# Fitting an antibody to the helical face of aq_532

How can an antibody cover a surface crowded with lysine and arginine, whose charges are costly to take out of water? A helical face of aq_532, an uncharacterized protein from Aquifex aeolicus, poses this problem. All structures and binding outcomes here are computed, not measured.

Target sequence: SDYLLRAESLFSQLKDANAKEETPYLYGKVKGYYEAIKLYAVEYKEDRIKTLFTLMSKNTKKAVRGAYTEREPLTELITFEPRVYFEEYCDGIMDECFYEKHYEKEKFIELVDYFSLKRRVEFLRNHEGKYCAPFDFGMAEALFNAVSLELMQEKPDEKVLIALREKLEPILVMAEEKLRYAMKKELPCYRNRLSEHIGYWKP

Starting antibody Fv: VH: QVTLKESGPTLVKPTQTLTLTCTFSGFSLSTFGMGVAWIRQPPGKALEWLAHIYWDDDEDYYPALENRLTITKDTSKNQVVLTMTNMDPVDTATYYCARIEGYYDSSGPFDYWGQGTLVTVSS VL: EIVLTQSPDFQSVTPKEKVTITCRASQSIGTYIHWYQQKPDQYPKLLIKYASESISGVPSRFSGSGSGTDFTLTINSLEAEDAATYYCQQSYTWPYTFGQGTKVEIK

This is the structural model for those sequences.
């Protein structure tokens, strides 16, 4: 309940700055963190709520500043980098050795299809997702960051991971569809930004 | 156990650049949520926030002064540096650095302050 | 920019009496107000955060209240060492601003 009162203040700041219209990517990101916090609140995981709220409040401040300065930066992308190890297995009969690749927390990585999520979010981030699907991309990025943070925990919570993935998937699909359409139709959001990413030579 | 201390010149001529260093202990700017701010106080007048920098390199400046201010950090040395260009006699003030404890809510107060350093701008 | 207006500018108060200092914001700032005490020739010290939250090591005679635009710092029984200038400060939005200060003296 304490986070509800604090969240009301953050959303008031966003409303005062017209952030939904002026900084839709950051606005979406704030909303995504809030959705993640609500999932953790069901389980009363105070420290995880506070960590996510820190990110929520920072993105709110950046949205408000961005609205007044007409500037909207990309903000944090949090990725879980699991340790990789190889198990050598040798067949004495065939005198041949095999290597099997394993990840730390492999069960949880597979539960949410983490590497696929990571590639999809990174694609949006690197290909004008902020401009072509700002709200959905921002919200998806925040929910993805929450997945990453949960995977970083010593004992990840399977129920929370499933809930985060269920919330994240439809939002991520919407962002991807909007970007794909913009790319196919060469909408201004994509076309006008192409030169900024690759040292583009005009006409 | 948390301490901050300002260091730098106490007398500066008009148009010169002021460089102030905040050296702190008892916390690190590598810690999630932490920030350091610079606040000044002209003699006999109210406090004025100038700039801050957070653990994630996010920095903000008082708008009227943003073209004159630069804030940087060196996390390994536990230092934050403020540079202010084109000093004028109206900038004569005591300059403080202070910690922002921003875990949970990055809009936290200034919970620990340095002793301050008086900077006089005079020809 | 949010302007914080404190009232009164100055108070001379008999020891053990109650001191009330107000801070009015030029727009609603929720509970994002903090109070500081500054004794002569000293650095400011945080007394109250987020309108009413206590600070470890600060005497219980200091309390804060309010939300929105009107905030109050109360010293419920003034001690000699409480002679100081008191500032409110908002962290609701950039740029962060302070009130003009309220000086409290012992009568």
């Amino acid at each position: 309940s304490d986070y509800l009162l604090r969240a009301e203040s953050l959303f008031s700041q966003l409303k005062d700055a017209n952030a939904k219209e002026e900084t839709p990517y950051l606005y979406g990101k704030v909303k995504g963190y809030y959705e993640a916090i609500k999932l953790y609140a069901v389980e009363y995981k105070e420290d995880r709520i506070k960590t996510l709220f820190t990110l929520m409040s920072k993105n709110t401040k950046k949205a408000v500043r961005g609205a007044y300065t007409e500037r909207e930066p990309l903000t944090e992308l949090i990725t879980f980098e699991p340790r990789v190890y190889f198990e050598e297995y040798c067949d004495g009969i065939m005198d041949e050795c095999f290597y099997e690749k394993h990840y730390e927390k492999e069960k949880f990585i597979e539960l949410v299809d983490y590497f696929s999520l990571k590639r999809r979010v990174e694609f949006l981030r690197n290909h004008e997702g902020k401009y072509c699907a700002p709200f959905d991309f921002g919200m998806a990025e925040a929910l993805f960051n929450a997945v990453s943070l949960e995977l970083m925990q010593e004992k990840p919570d399977e129920k929370v991971l499933i809930a985060l993935r269920e919330k994240l998937e439809p939002i991520l699909v919407m962002a991807e569809e909007k970007l794909r359409y913009a790319m196919k139709k060469e909408l201004p959001c994509y076309r006008n930004r192409l030169s900024e990413h690759i040292g583009y030579w005009k006409p | 156990q948390v301490t901050l201390k300002e260091s730098g010149p106490t007398l500066v001529k008009p148009t010169q650049t002021l460089t102030l260093t905040c050296t702190f202990s008892g916390f690190s700017l590598s810690t999630f949520g932490m920030g350091v701010a610079w606040i000044r106080q002209p003699p006999g007048k109210a406090l004025e926030w100038l700039a801050h920098i957070y653990w994630d390199d996010d920095e903000d400046y008082y708008p009227a002064l943003e073209n004159r201010l630069t804030i940087t950090k060196d996390t390994s040395k536990n230092q934050v540096v403020l540079t202010m260009t084109n000093m004028d006699p109206v900038d004569t003030a005591t300059y403080y650095c202070a910690r922002i404890e921003g875990y949970y809510d990055s809009s936290g107060p200034f919970d620990y302050w340095g002793q301050g350093t008086l900077v006089t701008v005079s020809s | 920019e949010i302007v914080l207006t404190q009232s009164p500018d100055f108070q001379s108060v008999t020891p053990k009496e109650k001191v009330t200092i107000t801070c009015r914001a030029s727009q609603s700032i929720g509970t994002y107000i903090h109070w500081y005490q500054q004794k002569p020739d000293q650095y400011p010290k945080l007394l109250i955060k987020y309108a009413s939250e206590s600070i470890s090591g600060v005497p219980s005679r200091f309390s804060g209240s309010g939300s929105g635009t009107d905030f109050t710092l109360t010293i419920n029984s003034l001690e000699a060492e409480d002679a100081a200038t008191y500032y409110c400060q908002q962290s609701y939005t950039w740029p962060y601003t302070f009130g003009q200060g309220t000086k409290v003296e012992i009568k």

HC and LC mark the antibody's heavy and light chains, and unprefixed residues belong to the target. Numbering runs sequentially along each chain. Each variant is made from, and compared with, the best design so far.

## The third loops and their surroundings

Is it favourable to change HC Glu59 to Asp and HC Ser106 to Trp, when the glutamate grazes Arg65 and the serine hydrogen-bonds to Ser57 and rests against Lys58 and Lys61?

No, predicted binding is far worse. No reliable complex emerges. Tryptophan may be too bulky here, though neither change is tested alone.

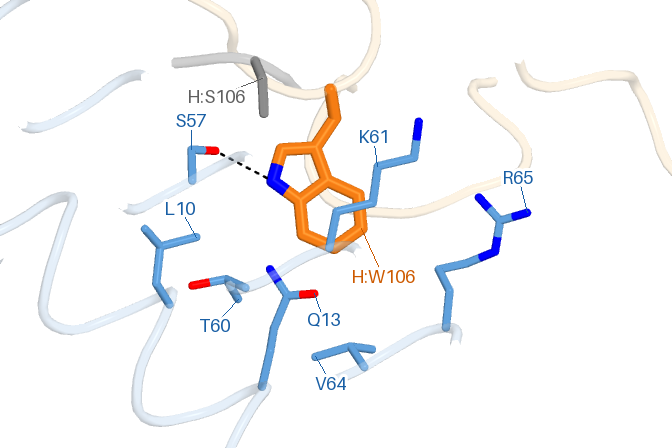
HC Ser106 to Trp (old side chain gray, new orange), with target residues including Ser57 and Lys61 in blue. The close-ups each come from a single predicted structure, whose polar contacts are dashed; the discussion ignores those that don't recur across predictions.

Does binding drop with HC Ser107 to Gln and LC Thr93 to Ser, replacing residues that brush Lys61 and Val64, respectively?

Yes, modelled binding probably drops. The glutamine hydrogen-bonds to Gln13, but the new serine makes no lasting contact. Losing the bond from HC Tyr104 to Asp2 may contribute.

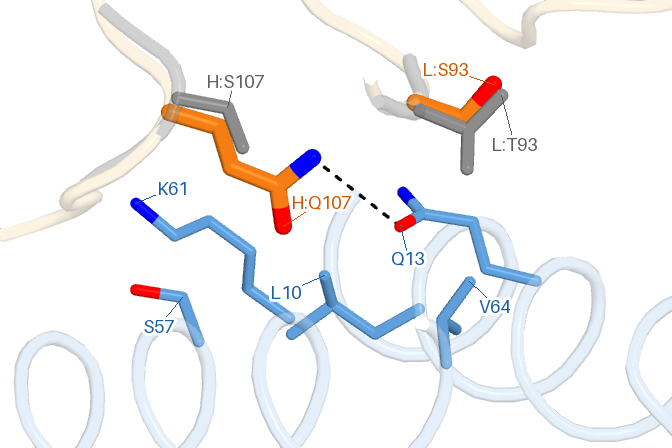
HC Ser107 to Gln and LC Thr93 to Ser, with Gln13, Lys61 and Val64.

HC Tyr104 hydrogen-bonds to Asp2, Tyr3 and Thr54 and lies against Arg6, Lys50 and Phe53. What, in brief, follows from HC Tyr104 to Lys?

A steep predicted decline. The antibody finds no dependable placement, probably because a well-packed ring gives way to a positive charge among positive neighbours.

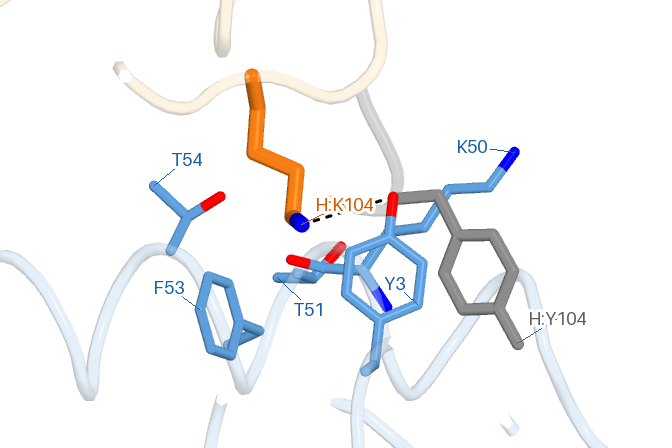
HC Tyr104 to Lys near Lys50, Phe53 and Thr54, with the old binder overlaid on the new pose.

Do HC His52 to Asp, HC Glu66 to Lys and LC Thr93 to Ser help, when only the threonine contacts the target, lightly, at Val64?

No, computed binding weakens. The aspartate only grazes Lys61, the other two make no steady contact, and HC Tyr54 leaves Lys58. An added lysine may suit this positive face poorly.

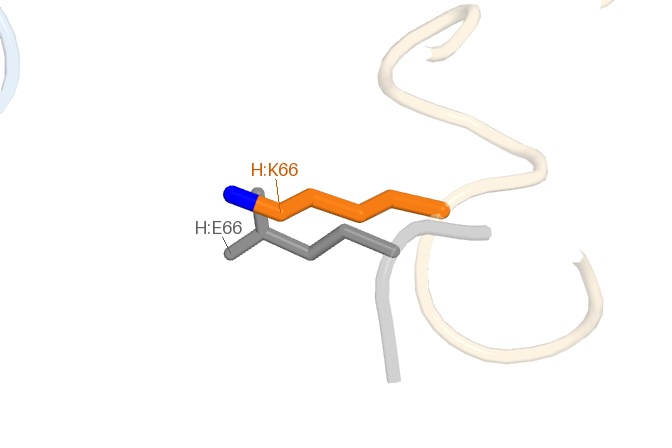
HC Glu66 to Lys, with no target residue close enough to draw.

Does binding fall with HC Tyr112 to Ser and LC Thr93 to Leu, where the tyrosine has no stable contact and the threonine skims Val64?

No, it is predicted to rise, and both changes carry forward. The leucine also skims Val64 and the serine stays off the target, so the contacts do not explain the gain.

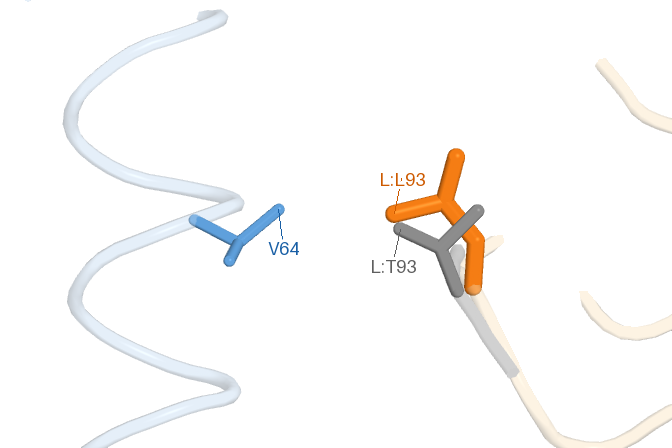
LC Thr93 to Leu beside Val64.

HC Ser107 now brushes Ser57 and Lys61, while HC Ser112 has no steady target partner. What comes of HC Ser107 to Met with HC Ser112 to Tyr?

A large loss in expected binding. With no trustworthy complex to inspect, the cause is uncertain, but methionine may fit these polar surroundings badly.

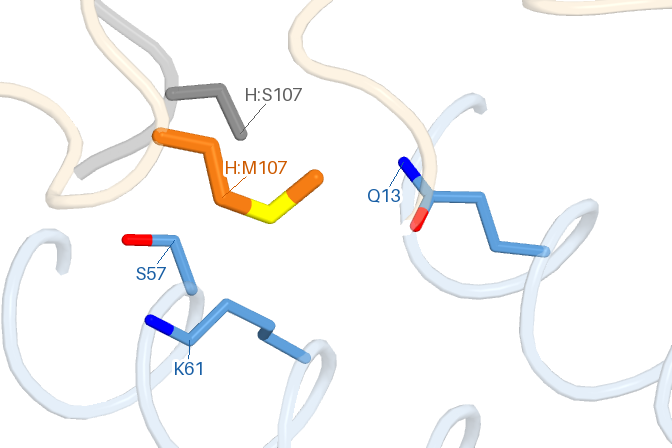
HC Ser107 to Met, with Gln13, Ser57 and Lys61.

Is HC Ser107 to Gln with LC Leu93 to Tyr favourable, given the serine's light contact with Ser57 and Lys61, and the leucine's with Val64?

No, predicted binding is weaker. Both new residues hydrogen-bond to Gln13, and the tyrosine also reaches Asp16, Ala17, Val64 and Tyr68. However, HC Asp58 loses its salt bridge to Lys58, which may outweigh these additions.

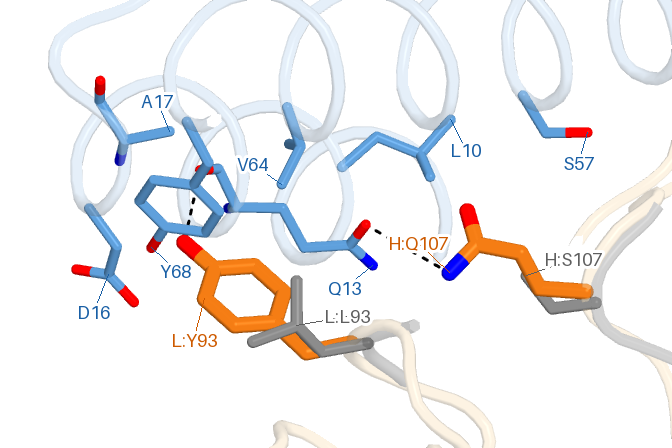
LC Leu93 to Tyr and HC Ser107 to Gln, with Gln13, Asp16, Val64 and Tyr68.

Does binding go down after HC Ser106 to His, replacing a residue that hydrogen-bonds to Ser57 and leans on Lys58?

Yes, modelled binding goes down. Histidine still bonds to Ser57 but leans on Lys61, and HC Asp56 loses its salt bridge to Lys58. The larger side chain may displace the neighbouring acidic loop.

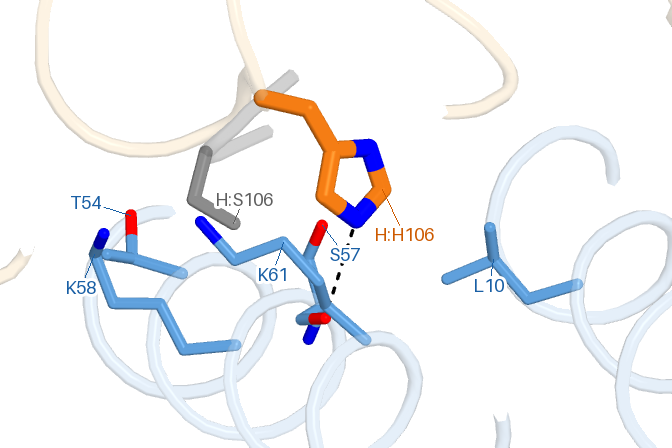
HC Ser106 to His among Ser57, Lys58 and Lys61.

What is the effect of HC Gly102 to Ala, HC Ser107 to Gln and LC Ser28 to Arg? Beforehand, the first grazes Thr54, the second brushes Ser57 and Lys61, and the third has no lasting contact.

A predicted improvement, and all three are kept. The alanine still grazes Thr54, the glutamine bonds to Gln13, and the arginine just reaches Ser12. HC Asp58 also gains a salt bridge to Arg65. Since the same glutamine appears in less successful variants, the gain may depend on its companions.

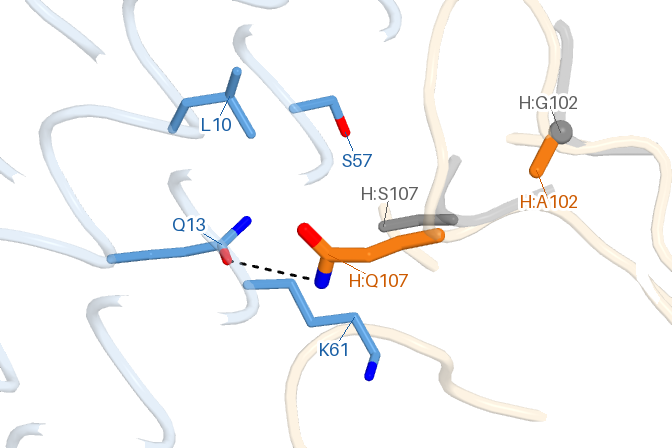
HC Ser107 to Gln and HC Gly102 to Ala, with Gln13, Ser57 and Lys61.

Does it help to change HC Ser106 to Thr and LC Leu93 to Tyr, when the serine nestles against Ser57 and Lys58, bonding to both, and the leucine now rests on Tyr68?

No, computed binding is much worse. Threonine keeps bonds to Ser57 and tyrosine covers Val64, Arg65 and Tyr68, but HC Tyr54 and HC Trp55 lose their packing against Lys58. Extra bulk at either position may be responsible.

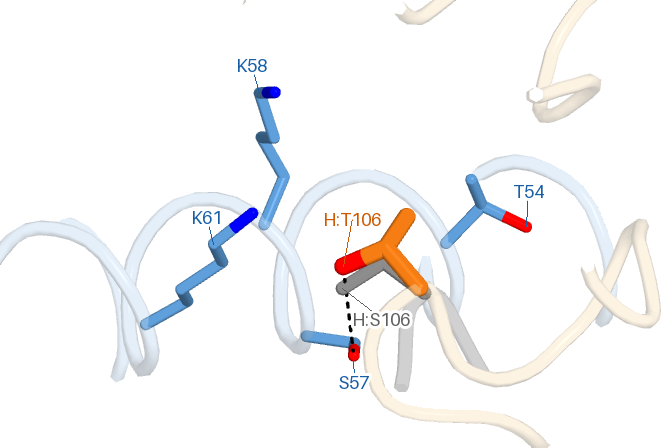
HC Ser106 to Thr, with Thr54, Ser57, Lys58 and Lys61.

## Around target Lys61 and Tyr68

Does binding weaken with LC Leu93 to Tyr and LC Tyr96 to Trp, replacing residues that rest on Tyr68 and skim Lys61, respectively?

Yes, it is expected to weaken. The new tyrosine lies against Val64 instead, and the tryptophan merely skims Lys61. Every variant with LC Tyr93 fares worse, which casts suspicion on it without isolating it.

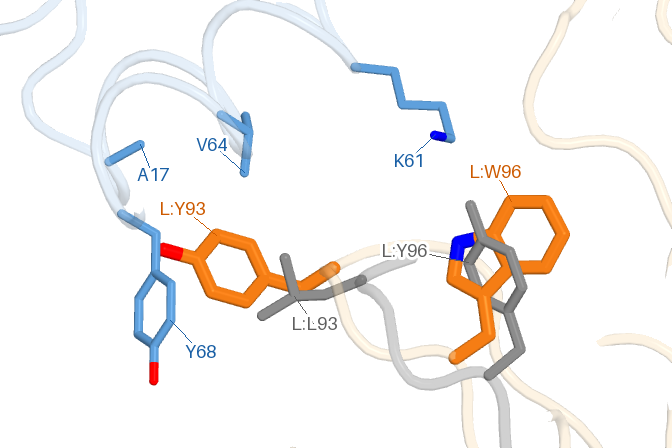
LC Leu93 to Tyr and LC Tyr96 to Trp, with Lys61, Val64 and Tyr68.

LC Trp94 spans Arg65, Tyr68 and Thr69. What does LC Trp94 to Tyr bring?

A decline in predicted binding. Of those partners only Arg65 remains, suggesting that the smaller ring cannot cover the patch.

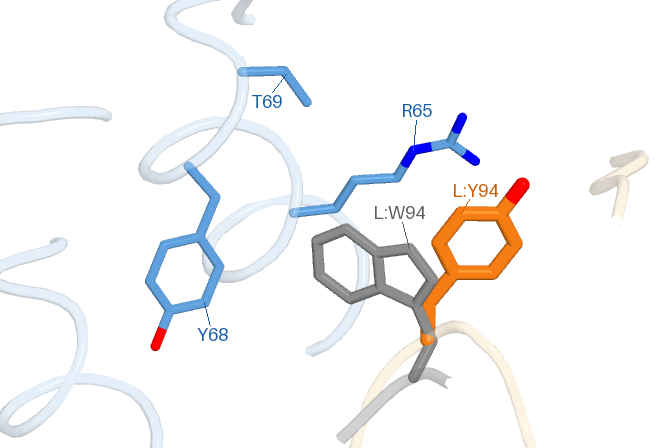
LC Trp94 to Tyr, with Arg65, Tyr68 and Thr69.

Is it favourable to combine HC His52 to Asp, HC Ser112 to Tyr and LC Trp94 to Leu? The histidine brushes Lys61, the serine has no steady contact, and the tryptophan covers Arg65, Tyr68 and Thr69.

The prediction is roughly neutral, so nothing is kept. Leucine meets Lys61 and Arg65, aspartate only brushes Lys61, and the restored tyrosine stays clear. New hydrogen bonds to Lys61 from HC Tyr54 and LC Tyr96 may offset the lost ring.

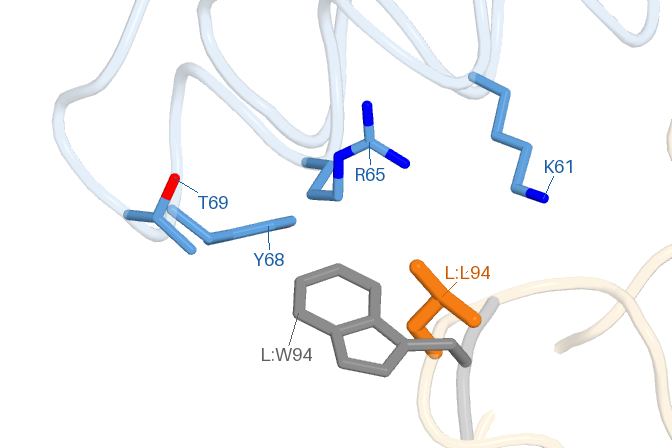
LC Trp94 to Leu, with Lys61, Arg65, Tyr68 and Thr69.

Does binding decrease with HC His52 to Asp and LC Tyr96 to Trp, where both old residues only graze Lys61?

No, modelled binding increases, and both changes stay. Aspartate forms a salt bridge with Lys61, tryptophan presses against it, and HC Tyr54 adds a hydrogen bond. Neither change brings a gain in its earlier combinations, so they may cooperate, one holding the lysine while the other pairs with its charge.

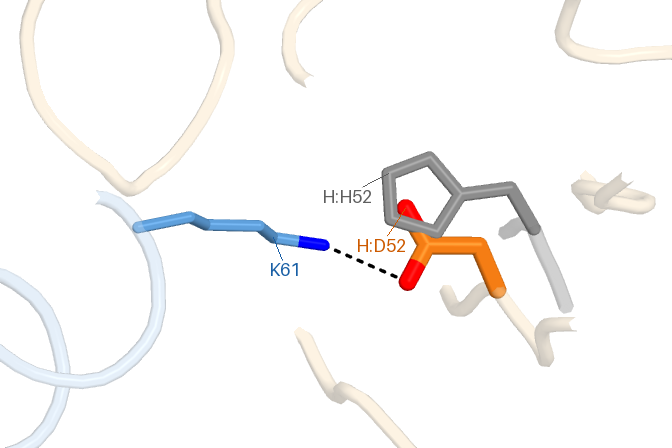
HC His52 to Asp beside Lys61.

## The whole interface

This last variant is the best overall, with predicted binding far better than the starting antibody's. It carries HC Asp52, HC Ala102, HC Gln107, HC Ser112, LC Arg28, LC Leu93 and LC Trp96.

Final sequence: VH: QVTLKESGPTLVKPTQTLTLTCTFSGFSLSTFGMGVAWIRQPPGKALEWLADIYWDDDEDYYPALENRLTITKDTSKNQVVLTMTNMDPVDTATYYCARIEAYYDSQGPFDSWGQGTLVTVSS VL: EIVLTQSPDFQSVTPKEKVTITCRASQRIGTYIHWYQQKPDQYPKLLIKYASESISGVPSRFSGSGSGTDFTLTINSLEAEDAATYYCQQSYLWPWTFGQGTKVEIK

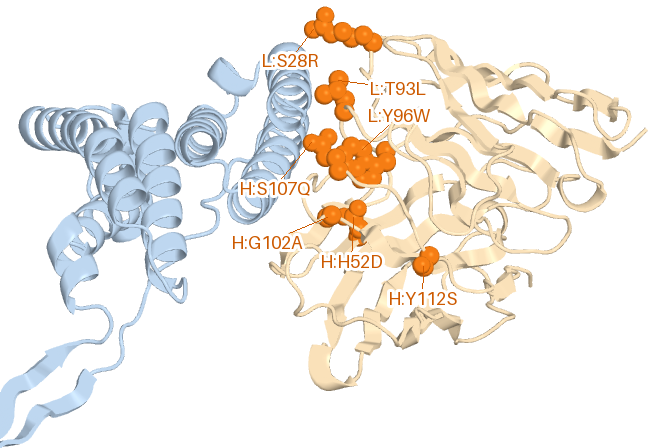
The final complex, with the target pale blue, the binder pale orange and the changed side chains as orange spheres.

What does this target want from a binder?

The predictions favour acids at the tips of its basic side chains and aromatic rings along their stems. HC Asp52, HC Asp56, HC Asp58 and HC Asp60 engage the cluster of Lys58, Lys61, Lys62 and Arg65, while HC Asp105 and LC Glu53 pair with Arg6. HC Tyr54 and HC Trp55 cover Lys58, and LC Trp96 covers Lys61.

They also favour broad packing from HC Tyr104 and LC Trp94, and a small polar residue in HC Ser106. In the final model, HC Gln107 bonds to Gln13 and LC Arg28 pairs with Asp16, though neither is tested alone. The predictions argue against lysine at HC 104, extra bulk at HC 106, and tyrosine at LC 94 or, less certainly, LC 93.